The target was the PB1 domain of NADPH oxidase activator from Dictyostelium discoideum.

Target sequence: KITLKVFYKDRRLIQIPVPCNLSTFIQKIELKFEITISDKFSLSFQLDGEENEINSQVQLDKMICMEINEINVKDI

Starting minibinder: SSELREAEDERIAAEILREAGADPEELRRRIREAVASIEDPAERRRRLRSVIRGAERILYPAPELGISDEELKVLVEELEEIEAEVEAEAQ

Structure prediction before any mutation:
Amino acid sequence: KITLKVFYKDRRLIQIPVPCNLSTFIQKIELKFEITISDKFSLSFQLDGEENEINSQVQLDKMICMEINEINVKDI
Amino acid sequence: SSELREAEDERIAAEILREAGADPEELRRRIREAVASIEDPAERRRRLRSVIRGAERILYPAPELGISDEELKVLVEELEEIEAEVEAEAQ
Repeated sequence: KITLKVFYKDRRLIQIPVPCNLSTFIQKIELKFEITISDKFSLSFQLDGEENEINSQVQLDKMICMEINEINVKDI
Repeated sequence: SSELREAEDERIAAEILREAGADPEELRRRIREAVASIEDPAERRRRLRSVIRGAERILYPAPELGISDEELKVLVEELEEIEAEVEAEAQ
């Protein structure tokens, strides 16, 4: 398991399994913030000053592989 | 106001974390004690969730607080378990 810092209007902490599939990751965030993730929300991490959207298993795997533990949730 | 209540609950969470250290059983006991006097079950659950969120906000910058990754993992797991219990009680 790894601990992630997730920011959406408030600072919260979640734990996810490793490996973690995208649906499990999204569900954890949905439960934590009591929201439904849809095209009205963006999930992202910062890598080398660049914002990387988490919209696929590939990007989630990249975040975990690079040991990035900070995630932003934004309303679009 | 809800902002004043959140600030109060965060202060309560800070004291609980300071007293409990990295001990998950002590964290659980102190969180449950903090809301034990509230008679209304719905209000008790709301206050407990608010204290948990306050604890998360304090733990959020963990490396700067001298809390190890393993200690953080243990505490966050315990907070998640308490929150899951609260949600189950509301069913």

Every structure and outcome here was computed, with nothing measured in an assay.

## Step 1: R57W, Y60R, E77M

With R57W, Y60R and E77M, the binder was predicted to bind far more weakly than the starting design. On helix 3, R57 had formed a salt bridge with target D10, and Y60 had lain against target K5 and R11. On helix 4, E77 had paired with target K1. The variant had no reliable placement, and the three changes could not be judged separately.

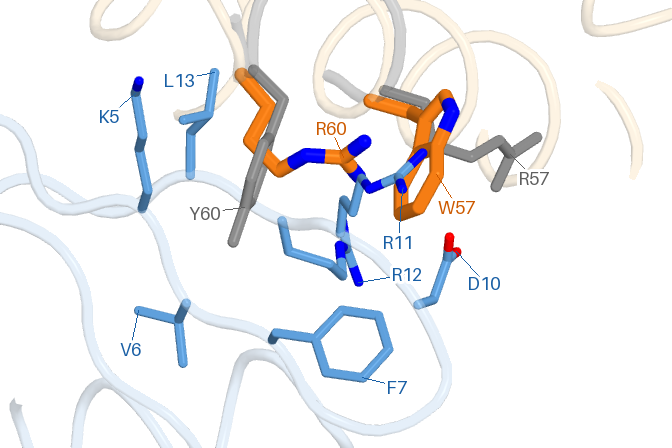
Y60R and R57W laid onto the earlier pose near target K5, D10 and R11, with old side chains gray, new ones orange and target residues blue. The close-ups each come from a single predicted structure, whose polar contacts are dashed; the discussion ignores those that don't recur across predictions.

## Step 2: V76Y

When the binder took on V76Y, its predicted engagement was severely impaired. The helix 4 valine had nestled against target T3, L13 and Q15. No dependable complex emerged with tyrosine, which was probably too bulky for that space.

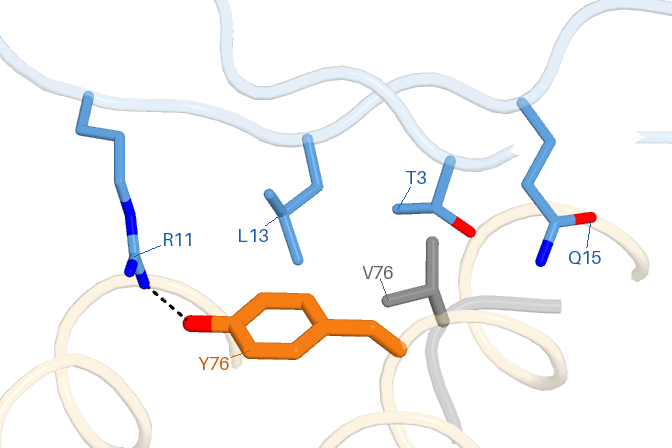
V76Y beside target T3, L13 and Q15.

## Step 3: L72S, E77D, E83Q

Swapped into the running best, L72S, E77D and E83Q sharply weakened modelled binding. L72 had rested on target T3, while E77 had paired with target K1, and E83 with target R12 and K32. The changes shrank a hydrophobic side chain, shortened one acid and neutralized another, and any of these could have left the docking as uncertain as it was.

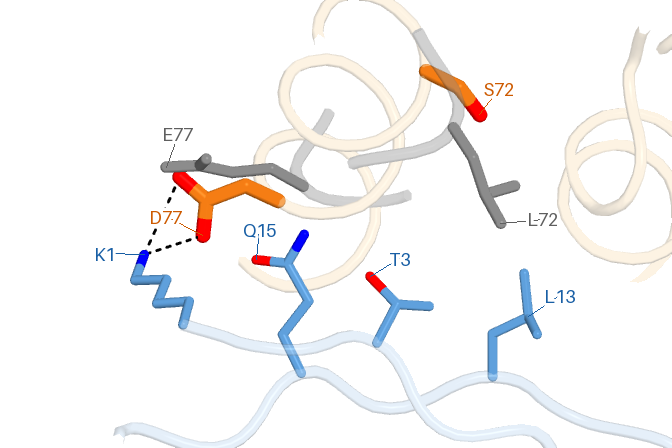
E77D and L72S near target K1 and T3.

## Step 4: E77R

Engineered into the running best, E77R greatly loosened predicted binding. The binder no longer settled convincingly on the target. Losing the acid that had paired with target K1 was a plausible cause, perhaps compounded by bringing in a like charge.

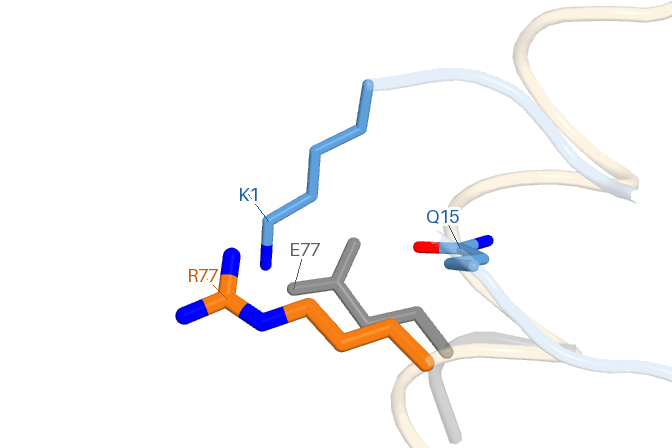
E77R near target K1 and Q15.

## Step 5: E83R

Once E83R was in the sequence, expected affinity was much lower. The glutamate had bridged target R12 and K32, both positive. Arginine could replace neither salt bridge and presumably repelled both partners, and no trustworthy pose remained.

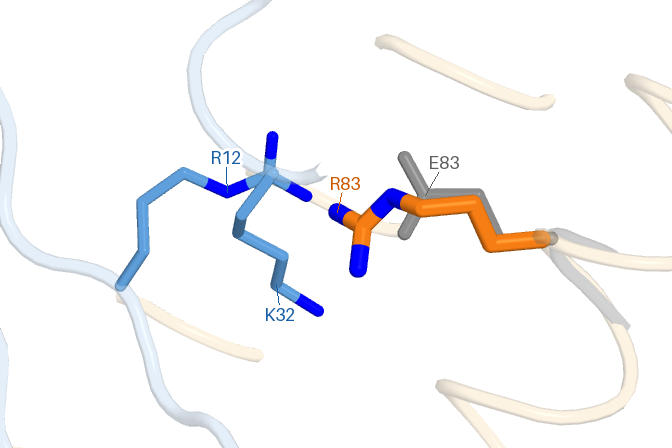
E83R laid onto the earlier pose beside target R12 and K32.

## Step 6: V76I

The V76I binder was predicted to bind more weakly than the running best. Isoleucine kept target L13 and Q15 but lost T3. Elsewhere, binder Y60 lost its backbone hydrogen bond to target K5, while binder R49 reached target L31 and E34 and came close to the like charge of R12. Even one extra carbon seemed enough to shift the fit.

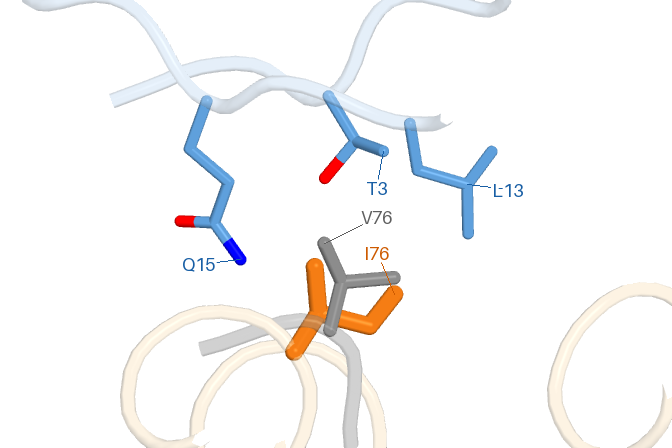
V76I among target T3, L13 and Q15.

## Step 7: E80Q

With E80Q, the binder's computed engagement was badly impaired. This helix 4 glutamate had hydrogen-bonded to the backbone of target Q15 and formed a salt bridge with target K28. Glutamine is nearly the same shape, so the failure to dock clearly suggested that the charge mattered in this design.

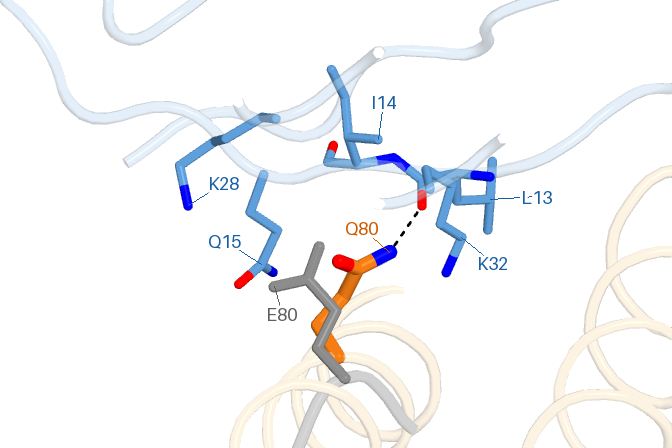
E80Q near target Q15 and K28.

## Step 8: K73A

Swapped into the running best, K73A boosted predicted binding and was carried forward. The hydrogen bond from this helix 4 position to target Q15 used the binder's backbone, so alanine kept it, and binder E80 gained contact with target I14. Shedding a long, positive side chain near a basic surface may have helped.

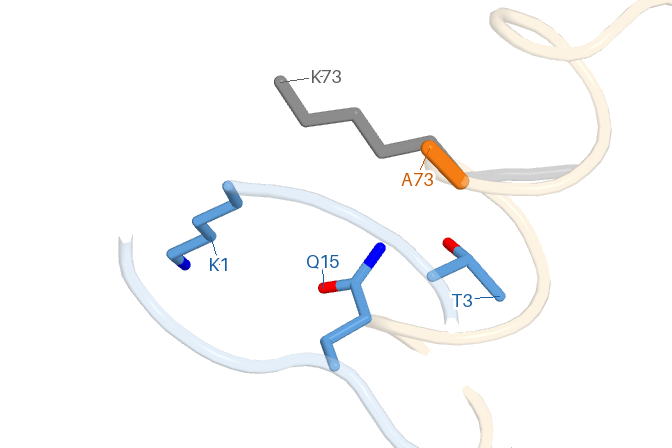
K73A near target K1, T3 and Q15.

## Step 9: R53Y, E56D, A73S

Engineered in together, R53Y, E56D and A73S loosened modelled binding drastically. On helix 3, R53 had lain against target R12 and paired with target E34. E56 had bridged target R12 and K32 and hydrogen-bonded to the L13 backbone, a network that the shorter aspartate might not reach. With no credible pose, and the A73 backbone bond to target Q15 also in question, no single cause could be assigned.

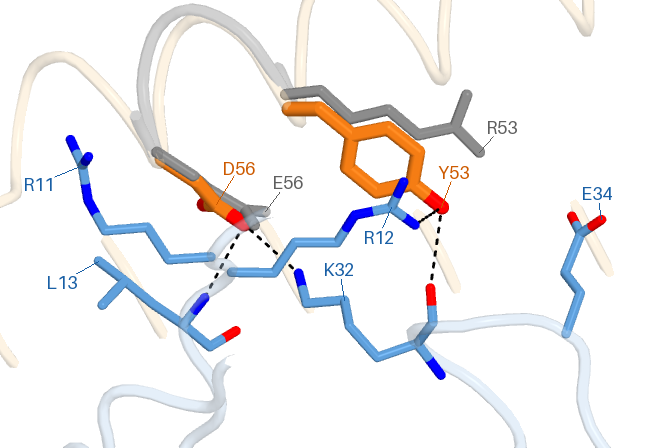
E56D and R53Y near target R12, L13, K32 and E34.

## Step 10: Y60W

Once Y60W was in the sequence, predicted affinity was higher, and this became the running best. Tryptophan kept the backbone hydrogen bond to target K5 and the packing against K5 and R11, and it extended onto V6 and F7. The broader ring probably covered more of the target's strand surface.

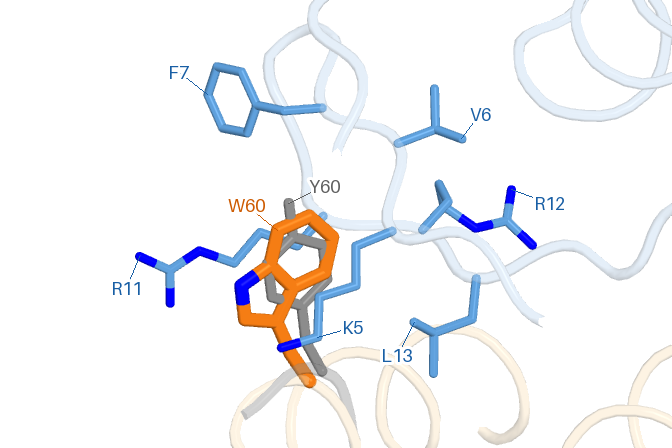
Y60W against target K5, V6, F7 and R11.

## Step 11: W60D, V76I, E80M

Carrying W60D, V76I and E80M, the binder was expected to bind far more weakly than the running best. Its position on the target was unresolved. The changes removed the ring spanning target K5 to F7, repeated the isoleucine of step 6 and took away the acid facing target K28, so each was a suspect.

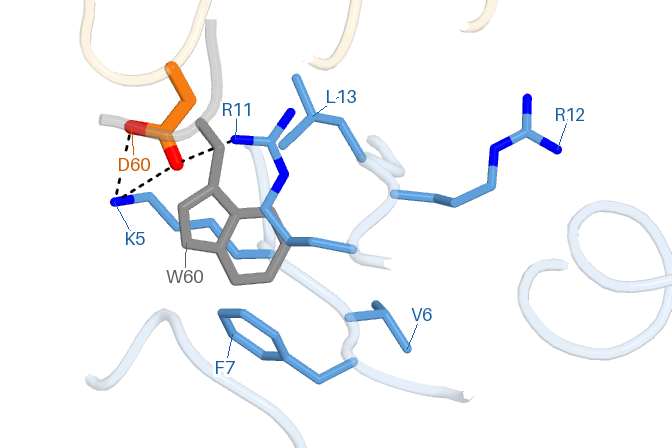
W60D near target K5, V6, F7 and R11.

## Step 12: E6R, R53A, P61Q

When the binder took on E6R, R53A and P61Q, its predicted engagement was enhanced, and all three were kept. A53 still contacted target R12 but no longer set a positive charge beside it. Binder R6, on helix 1, and Q61, on helix 3, just grazed target D10 and R11 respectively, where their predecessors had made no steady contact.

Binder R57 also gained packing against target R11, while W60 reached target L13 and hydrogen-bonded to the R12 backbone. Relief of repulsion was an appealing explanation, but R53A was never tested alone.

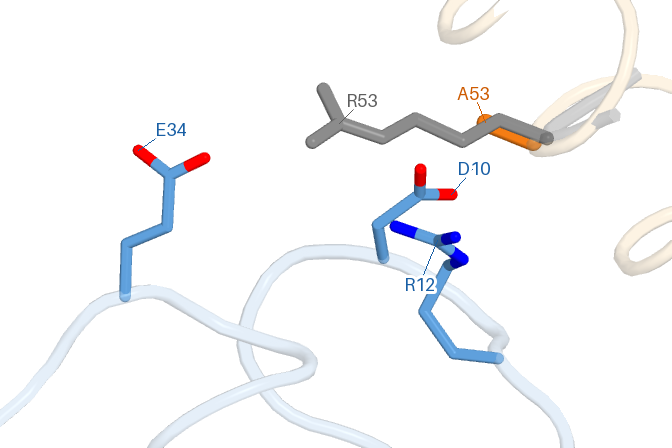
R53A near target D10, R12 and E34.

## Step 13: R32E, E80A, E87R

Swapped into the running best, R32E, E80A and E87R strengthened computed binding and were carried forward. Binder position 32, on helix 2, had no steady contact before or after, and A80 gave up the glutamate's contacts with target I14, Q15 and K28. On helix 4, R87 reached the target where E87 had not, hydrogen-bonding to the backbone of L31 and K32, leaning on L31 and pairing with E34. Binder R49 also paired with target E34.

This new anchor may have offset the loss of E80, which had looked essential in step 7, though the changes were not separated.

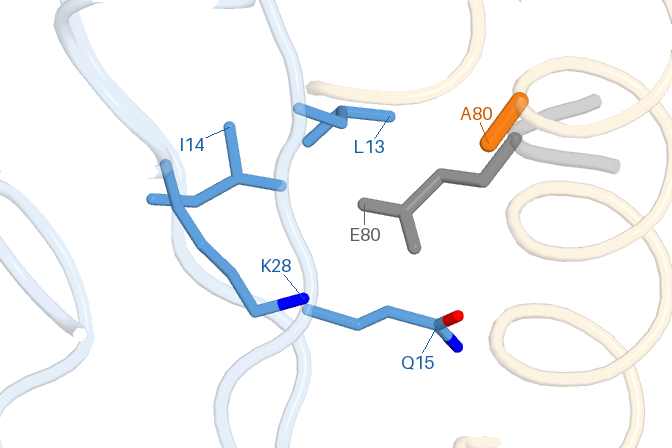
E80A near target I14, Q15 and K28.

## Step 14: R87K

Engineered into the running best, R87K left predicted binding about the same, and arginine was retained. Lysine kept the salt bridge with target E34 and the hydrogen bond to the L31 backbone, but lost the bond to K32 and the packing on L31. A long, positive hydrogen-bond donor appeared to be sufficient.

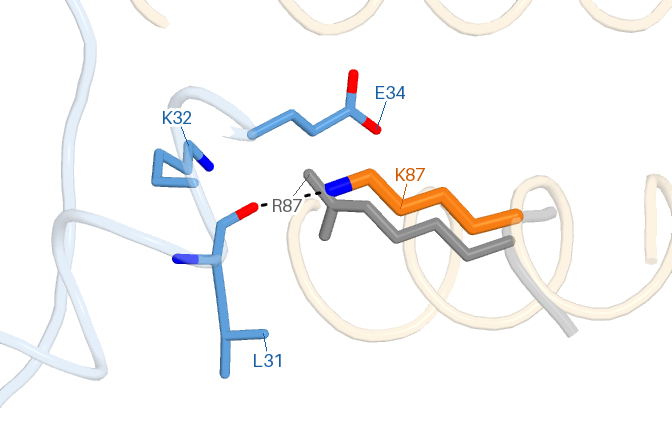
R87K beside target L31, K32 and E34.

## Step 15: E77M

Once E77M was in the sequence, expected affinity was far lower. By now E77 only brushed target K1 and Q15, and methionine brushed Q15 alone. Farther away, binder R57 lost its packing on target R11, and W60 lost target E70 and its bond to the R12 backbone. The local contacts did not explain so large a drop, though the negative charge may have mattered at a distance.

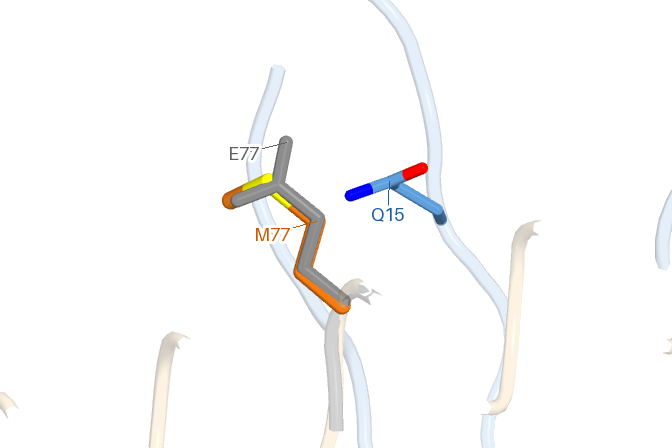
E77M near target Q15, with the old binder laid onto the new pose.

## Step 16: R57W

The R57W binder was predicted to bind much more weakly than the running best. Tryptophan stayed against target R11 but lost both the packing and the salt bridge with D10. Binder A53 also left target R12, and W60 lost target F7 and its bond to the R12 backbone. The arginine's charge pair probably helped seat this stretch of helix 3.

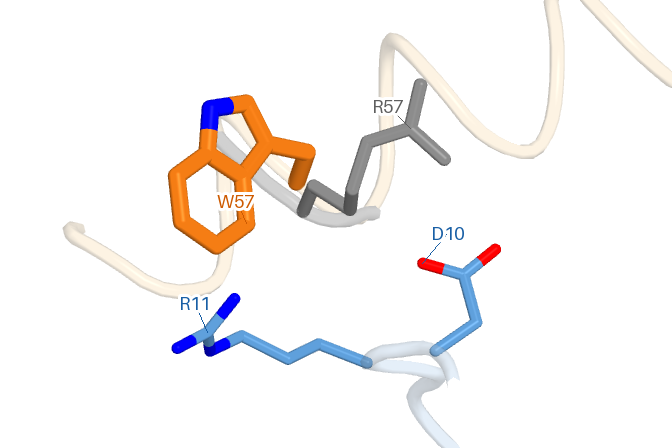
R57W beside target D10 and R11.

## Step 17: E83Y

When the binder took on E83Y, its modelled engagement was heavily impaired. Tyrosine could not form the salt bridges with target R12 and K32, and no well-defined complex emerged. Since neutral tyrosine had fared as poorly as arginine, the missing acid was the likely common cause.

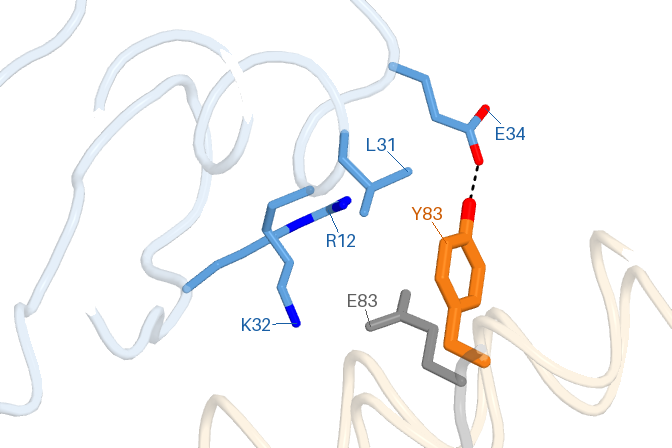
E83Y near target R12 and K32.

## What the predictions favor

The best design came from step 13 and combined E6R, R32E, R53A, Y60W, P61Q, K73A, E80A and E87R. It had a confidently modelled interface and was predicted to bind far better than the start.

Final sequence: SSELRRAEDERIAAEILREAGADPEELRRRIEEAVASIEDPAERRRRLRSVIAGAERILWQAPELGISDEELAVLVEELAEIEAEVRAEAQ

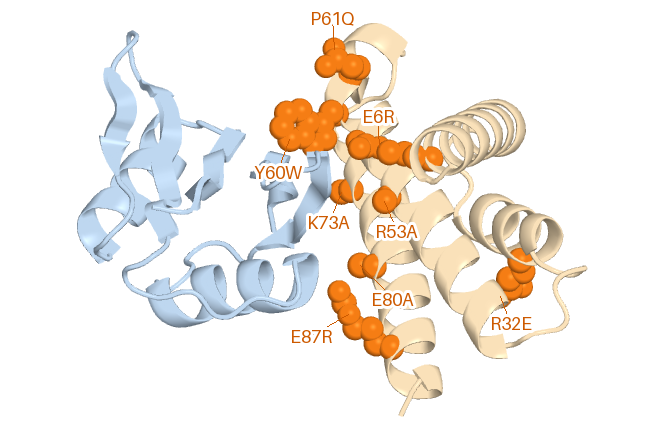
The final complex, with the target pale blue, the binder pale orange and side chains that differ from the start as orange spheres.

The predictions favored a binder that lays helices 3 and 4 against the target's strands and matches the surrounding charges. Binder position 60 did best with tryptophan, spread over target K5, V6, F7, R11, L13 and E70. Position 76 preferred valine against target T3, L13 and Q15, with binder L72 also resting on T3. Binder E56 and E83 supplied acids for target R12 and K32, although only E83 was tested alone, and E77 was worth keeping despite its slight contact.

Positive side chains suited the target's acids: binder R57, joined by R6 in the final model, at target D10, and arginine or lysine at binder 87, alongside R49, at target E34. Alanine served well at binder 73 and, with accompanying changes, at 53 and 80. The predictions argued against enlarging V76, replacing R57 with tryptophan, removing the acids at 77 or 83, and neutralizing E80 without support elsewhere.